# Reading a nanobody interface with a PilZ domain

The starting design is a 121-residue nanobody (VHH) modelled against a PilZ domain-containing protein from a Planctomycetota bacterium. All structures and outcomes here come from computation, not from binding measurements.

Target: MGADKRRYRRLDTDLEARVKSLAEPGSEPMDVRITNLGPEGAFLRAEELLPVQTQIALDFRIDSYPKEINVIAKVLWLKKTENQRGMGCQFVHIPLFEKNIIIDYILRRYAEHQARMGS

Starting nanobody: EVQLVESGGGLVQPGGSLRLSCAASGRGVSRMRMGWFRQAPGKGRELVASIDKDDGGTYYPDSVEGRFTISRDNAKRMVYLQMNSLRAEDTAVYYCAAERVRKNPPSVTYWGQGTQVTVSS

Predicted structure:
Amino acid sequence: MGADKRRYRRLDTDLEARVKSLAEPGSEPMDVRITNLGPEGAFLRAEELLPVQTQIALDFRIDSYPKEINVIAKVLWLKKTENQRGMGCQFVHIPLFEKNIIIDYILRRYAEHQARMGS
Amino acid sequence: EVQLVESGGGLVQPGGSLRLSCAASGRGVSRMRMGWFRQAPGKGRELVASIDKDDGGTYYPDSVEGRFTISRDNAKRMVYLQMNSLRAEDTAVYYCAAERVRKNPPSVTYWGQGTQVTVSS
């Protein structure tokens, strides 16, 4: 893949998502919010935080794609500040098509923000 | 095990149309998501269309929405890309791709060899 597609920024978002720890078979999924999304990872706002290095199933939707996006991610770091509690995650397994759909979504939303800000 | 062979590329004038075909063979290919990517010189590959295994879902980026249509015929093991209202910026090598989506282990992607589309006046 070309290097210029790797330079896009992470997008500030507010997307509903569900998380399930892969370290605890049979655990219940929990509802979280994706507040920052990139093609390689996301920040998840959540009251309940999973330990660093936990692998998770992350399921969410974006408005340009009618199917649920399913990725495997790893928790890399935690933010425990009130009003900003969450987990920074890196995608470990993301299908080719979903990764490219996320890239396209980010680029479209960035273009929309630029148009509102100054075009 | 999965093999994809594209055809239908060529030289066309702006505003013209082309239909690309992808012949797919191999075990389980009818249960895979299929799609088309393109790569212009000096650029990375970009997705231009995808279609789910059940014909229920298609996806197009804004750059081709309304101009390109993907379809599949599982009985013939074919995937098609109808390209209308072609523009110079559509010039690229077009690749057929197939992917079996998994959460663990990672999905496997198969690629064709590509077919050249050139839009030039």

Numbering runs sequentially along each chain, not by an antibody scheme. Binder framework residues F37, L47 and W111 cover a target helix bearing L96, F97 and N100, while binder E99 hydrogen-bonds to the backbone of target L96 and F97. The binder's CDR2 meets the target loop from S64 to K67, and its CDR3 reaches target H93 and P95.

Each variant is compared with the template, the best design so far. Mutations are always in the binder.

## 1. R33Q/K103R

What follows from glutamine in CDR1 together with arginine in CDR3?

Prediction: Computed binding goes up, and this variant becomes the template. Binder Q33 gives up arginine's salt bridge to target E98, stays against target F97 and hydrogen-bonds to target Y65. Binder K103 only grazed target I72 and H93, whereas R103 lies against target A57 and I72 and pairs with D59. This comparison cannot divide the credit.

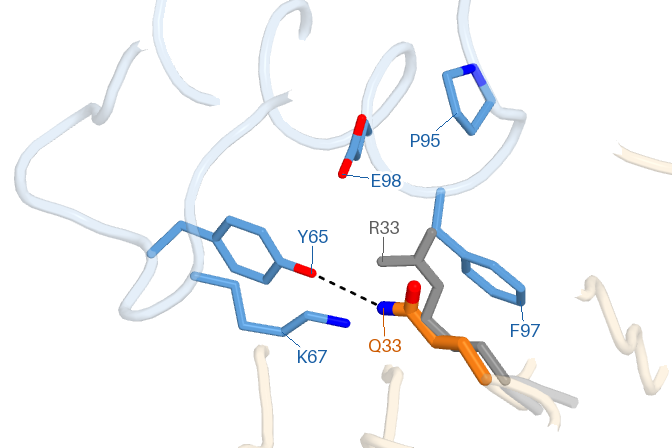
R33Q near target Y65, F97 and E98, with the old side chain gray, the new one orange and target residues blue. In every panel, a dashed line is a polar contact in that particular model; only those that persist from model to model count as bonds in the text.

## 2. R102K

Does it matter which positive side chain occupies this CDR3 position?

Prediction: Computed binding is essentially unchanged, so the template stays. Arginine just brushes target H93 and lysine makes no lasting contact, so there seems little to lose.

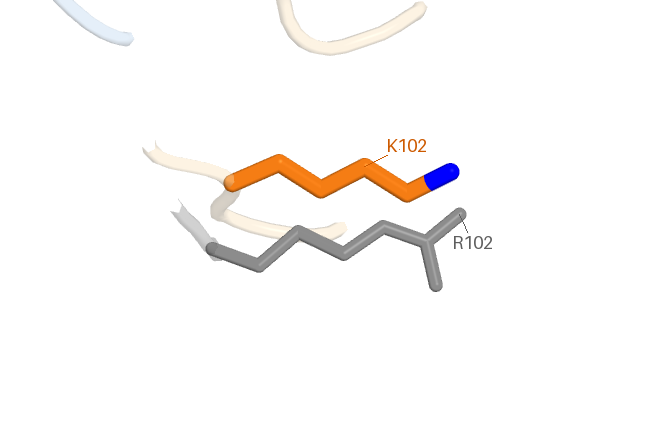
R102K, with no target residue close enough to draw.

## 3. R103N

What happens with a short, neutral amide here in CDR3?

Prediction: The mutation is predicted to be harmless but is not kept. Asparagine loses the salt bridge to target D59 and the contacts with A57 and I72. These apparently contribute little, which hints that Q33 mattered more in variant 1.

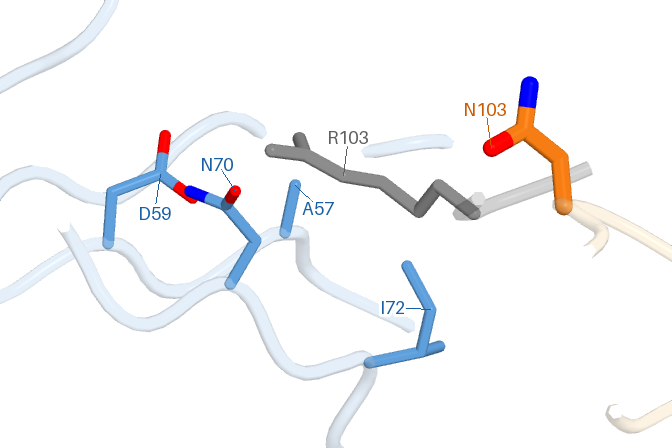
R103N beside target A57, D59, N70 and I72.

## 4. R31S

How does trading a CDR1 arginine for serine fare?

Prediction: There is no clear gain or loss, and the template stands. Neither side chain steadily touches the target, which probably explains the indifference.

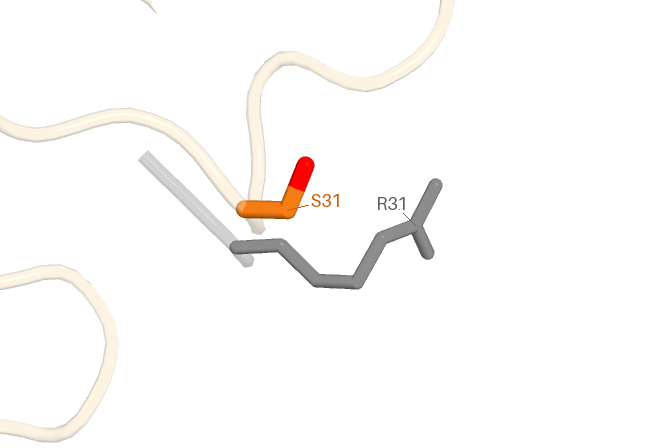
R31S, with no target residue within drawing range.

## 5. G35P

What does proline do at the end of CDR1?

Prediction: Computed binding goes down sharply, and the mutation is dropped. Proline presses against target F97, which glycine only skimmed. Binder L47 gains contact with target I101 and binder V101 with target F97, but binder F37 leaves target N100. The ring may crowd the interface or strain the binder's backbone, so more contact need not mean a better fit.

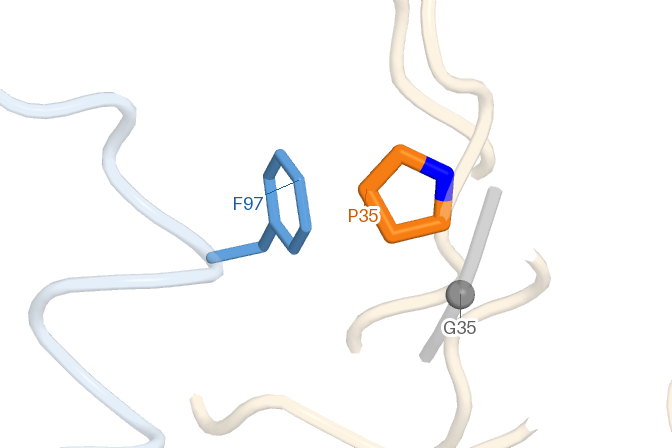
G35P next to target F97.

## 6. Q33I/R102Y

How do isoleucine in CDR1 and tyrosine in CDR3 fare together?

Prediction: The pair is predicted to be harmful and is set aside. Isoleucine still meets target F97 but cannot form glutamine's hydrogen bond to target Y65. Tyrosine loses arginine's faint contact with target H93. Either mutation, or both, could be responsible.

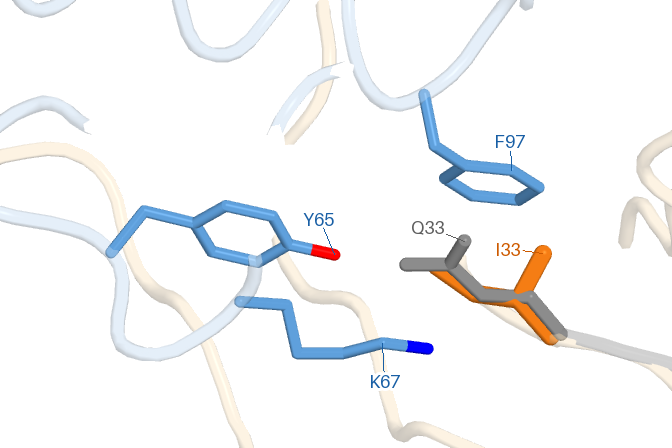
Q33I with target Y65, K67 and F97.

## 7. R102T

What about threonine alone at this CDR3 position?

Prediction: Computed binding holds level, and the template is retained. A light touch on target H93 becomes a backbone hydrogen bond, and binder R103 gains contact with target N70. Neither addition brings a discernible benefit.

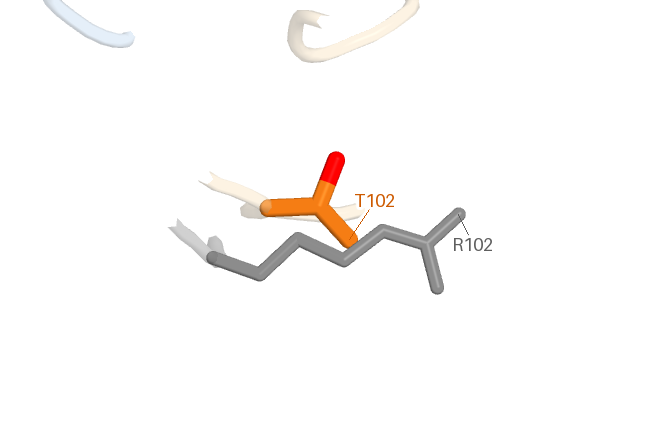
R102T, with no target residue near enough to show.

## 8. A97Y

What happens when the alanine at the base of CDR3 becomes tyrosine?

Prediction: A large loss is predicted, so alanine stays. Binder A97 lightly touches target L96 and F97, while tyrosine grazes only the latter. Binder S107 gains target P95, but binder F37 and E99 both lose their packing against target F97. The bulky ring probably disturbs the fit around this helix.

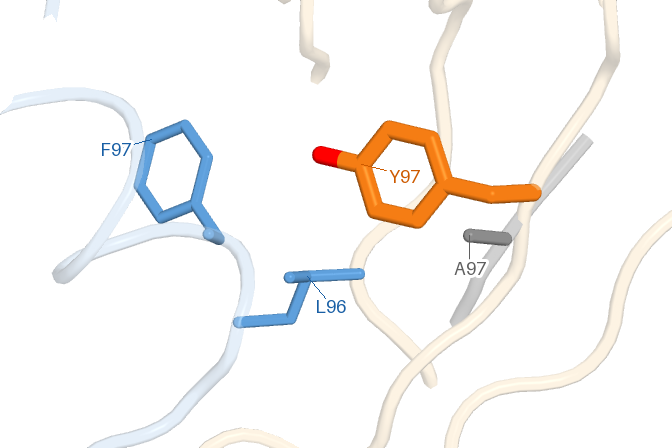
A97Y beside target L96 and F97.

## 9. S107N

Does asparagine differ from serine late in CDR3?

Prediction: The mutation is predicted to be neutral and is not carried forward. Serine has a backbone hydrogen bond with target H93; asparagine both hydrogen-bonds to it and rests against it, and binder P105 also reaches it. Meanwhile, binder Y59 loses target S64, binder R103 loses target I72, and binder E99 loses its bond to the target F97 backbone. These changes may cancel.

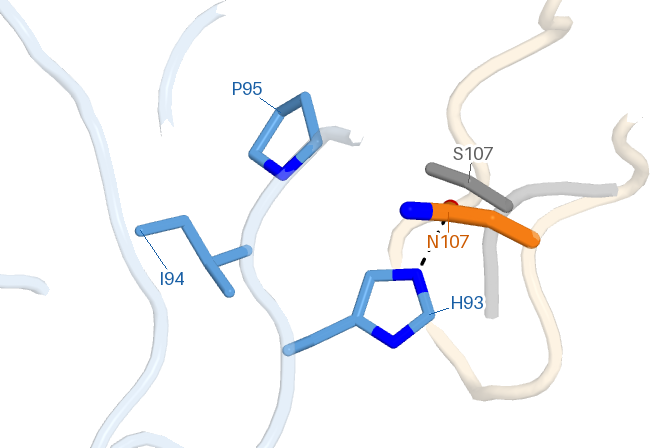
S107N near target H93, I94 and P95, with the old binder laid onto the new pose.

## 10. G35F

How does an aromatic ring fare at the end of CDR1?

Prediction: Computed binding falls steeply, and glycine remains. The variant has no reliable modelled placement, so its contacts cannot be read. Together with G35P, this suggests little room where binder G35 skims target F97.

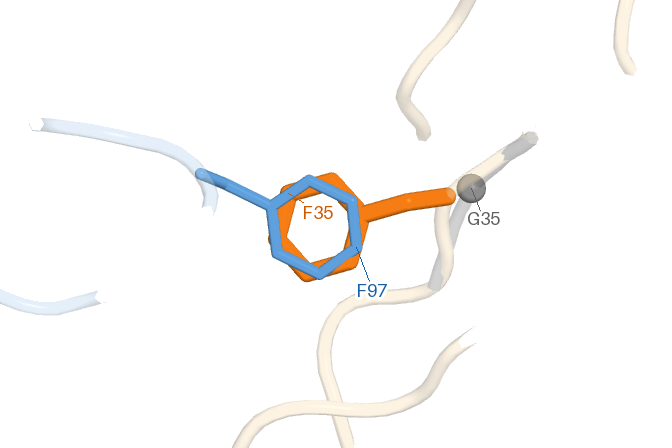
G35F near target F97, with the variant laid onto the earlier design's pose.

## 11. G57V

What does valine do in place of a CDR2 glycine?

Prediction: The mutation is predicted to be helpful and joins the template. Glycine made no steady contact, whereas valine nestles against target P66 and K67. A compact nonpolar group plausibly suits the proline ring and the hydrocarbon stretch of lysine.

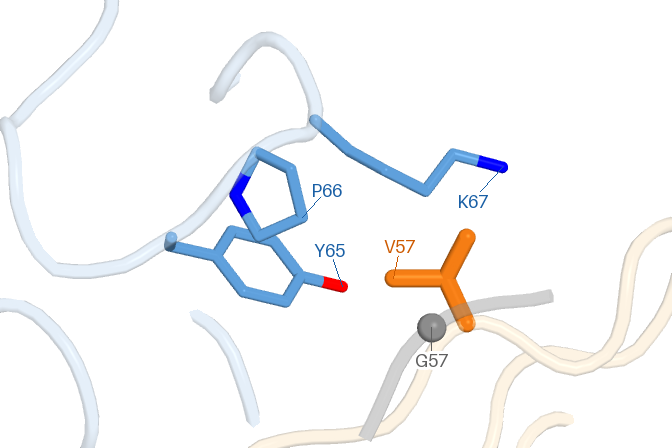
G57V with target Y65, P66 and K67.

## 12. R103K

What follows from restoring the original CDR3 lysine?

Prediction: Computed binding stays about the same, and the template keeps arginine. The salt bridge to target D59 and packing against N70 and I72 give way to glancing contacts with target I72 and H93, while binder T109 gains target L96. As with R103N, the bridge looks dispensable.

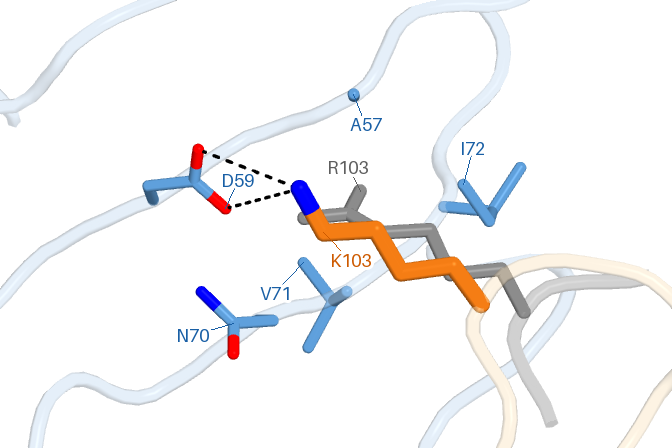
R103K near target A57, D59, N70 and I72.

## 13. P105Y

How does replacing this CDR3 proline with tyrosine turn out?

Prediction: A gain is predicted, making this the new template. Proline had no steady contact, and tyrosine only brushes target I72 and H93. However, binder N104 now meets target L22 and forms a backbone hydrogen bond with target N70, while binder R103 leaves target I72 and pairs with E68. The benefit may come from reshaping the loop.

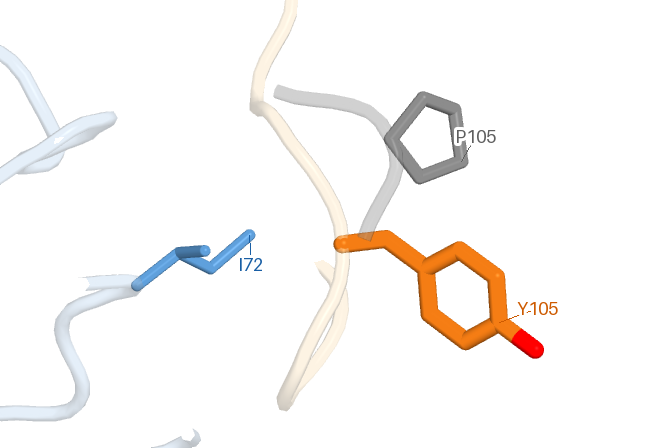
P105Y near target I72, with the old binder laid onto the new pose.

## 14. Q33P

What happens with proline in place of the CDR1 glutamine?

Prediction: Computed binding goes down, so glutamine is retained. Both residues contact target F97, and in this template glutamine shows no bond to target Y65. The losses lie elsewhere: binder E99's hydrogen bond to the target F97 backbone, and binder N104's bonds to target N70. Proline may shift how the binder sits.

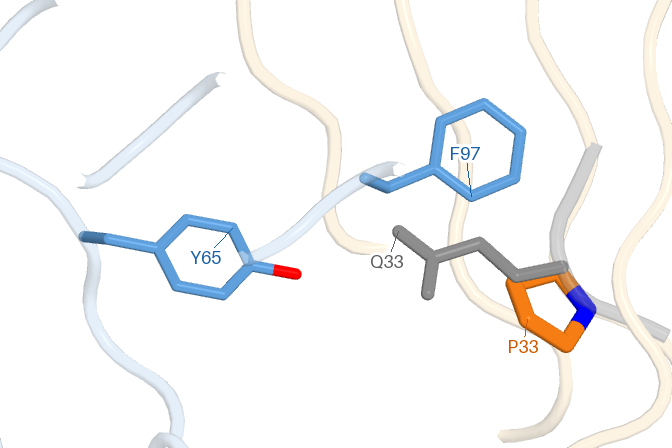
Q33P with target Y65 and F97.

## 15. R102H

How does histidine fare at this CDR3 position?

Prediction: It is predicted to be harmful and is discarded. Neither residue steadily contacts the target, yet binder N104 loses its bonds to target N70 and binder P106 leaves target I72. Lysine and threonine were tolerated in an earlier template, so the ring or the reshaped loop may matter; local contacts do not explain the result.

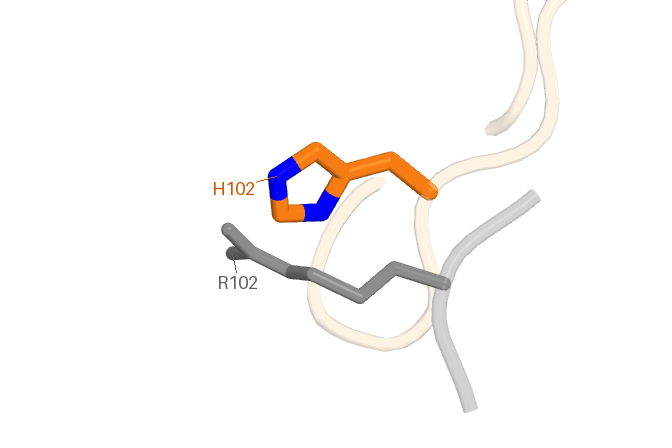
R102H, with no target residue close enough to appear.

## 16. Q33P/T109V

What does the CDR1 proline do alongside valine late in CDR3?

Prediction: The result is a predicted loss, leaving the template unchanged. Binder positions 33 and 109 still meet target F97 and L96, respectively. Binder R103 loses its salt bridge to target E68, and binder N104 its bonds to target N70. Q33P was unfavorable alone, so valine cannot be singled out.

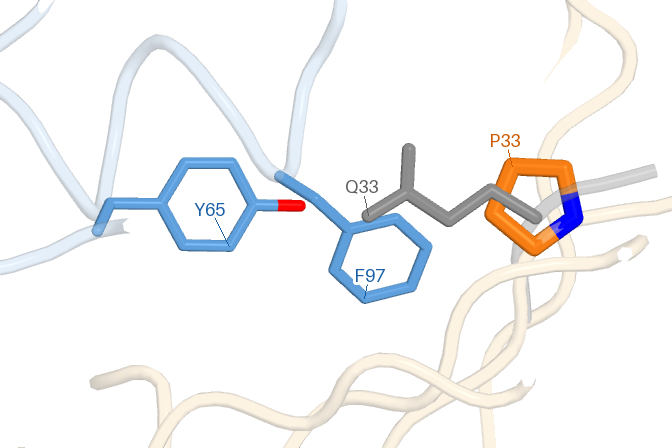
Q33P in the double variant, beside target Y65 and F97.

## 17. Y59M

What comes of exchanging a CDR2 tyrosine for methionine?

Prediction: Computed binding drops, and tyrosine stays. Methionine preserves contact with target Y65 and I101 and touches target D104, but loses tyrosine's hydrogen bond to that aspartate, a plausible cost. Binder N104 again loses its bonds to target N70. New links from binder Y60 and E65 to target R108 do not compensate.

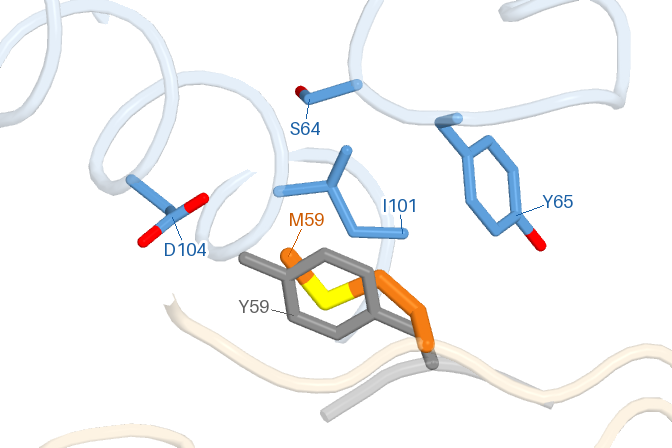
Y59M with target S64, Y65, I101 and D104.

## What the predictions favor

The best design is variant 13, carrying R33Q/G57V/K103R/P105Y. Its modelled interface is confident, and its predicted binding is far better than the start's.

Final nanobody: EVQLVESGGGLVQPGGSLRLSCAASGRGVSRMQMGWFRQAPGKGRELVASIDKDDGVTYYPDSVEGRFTISRDNAKRMVYLQMNSLRAEDTAVYYCAAERVRRNYPSVTYWGQGTQVTVSS

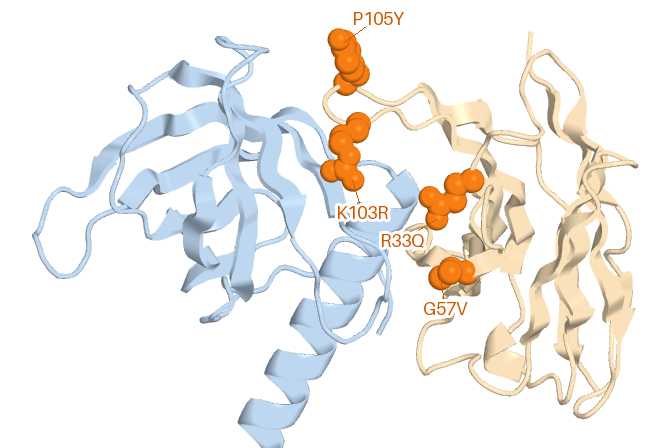
The final complex, with the target pale blue, the binder pale orange and side chains that differ from the start as orange spheres.

The predictions favor a close fit around target L96, F97 and N100. Binder F37, L47 and W111 supply hydrophobic cover, and binder E99 bonds to the target backbone, although these residues were never varied. Nearby, the binder does best with small G35 and A97, and with glutamine at 33.

In CDR2, the modelled interface favors a compact nonpolar residue at 57, against target P66 and K67, and tyrosine at 59, donating a hydrogen bond to target D104. Binder D52 and D55 complement the charge of target K67.

In CDR3, tyrosine at 105 is favored, perhaps because it lets binder N104 reach target L22 and N70. Binder position 31 accepts serine, and 103 accepted asparagine or lysine before Y105 arrived. The changes to avoid on these predictions are proline or phenylalanine at binder 35 and tyrosine at 97 above all, followed by proline at 33, methionine at 59 and histidine at 102.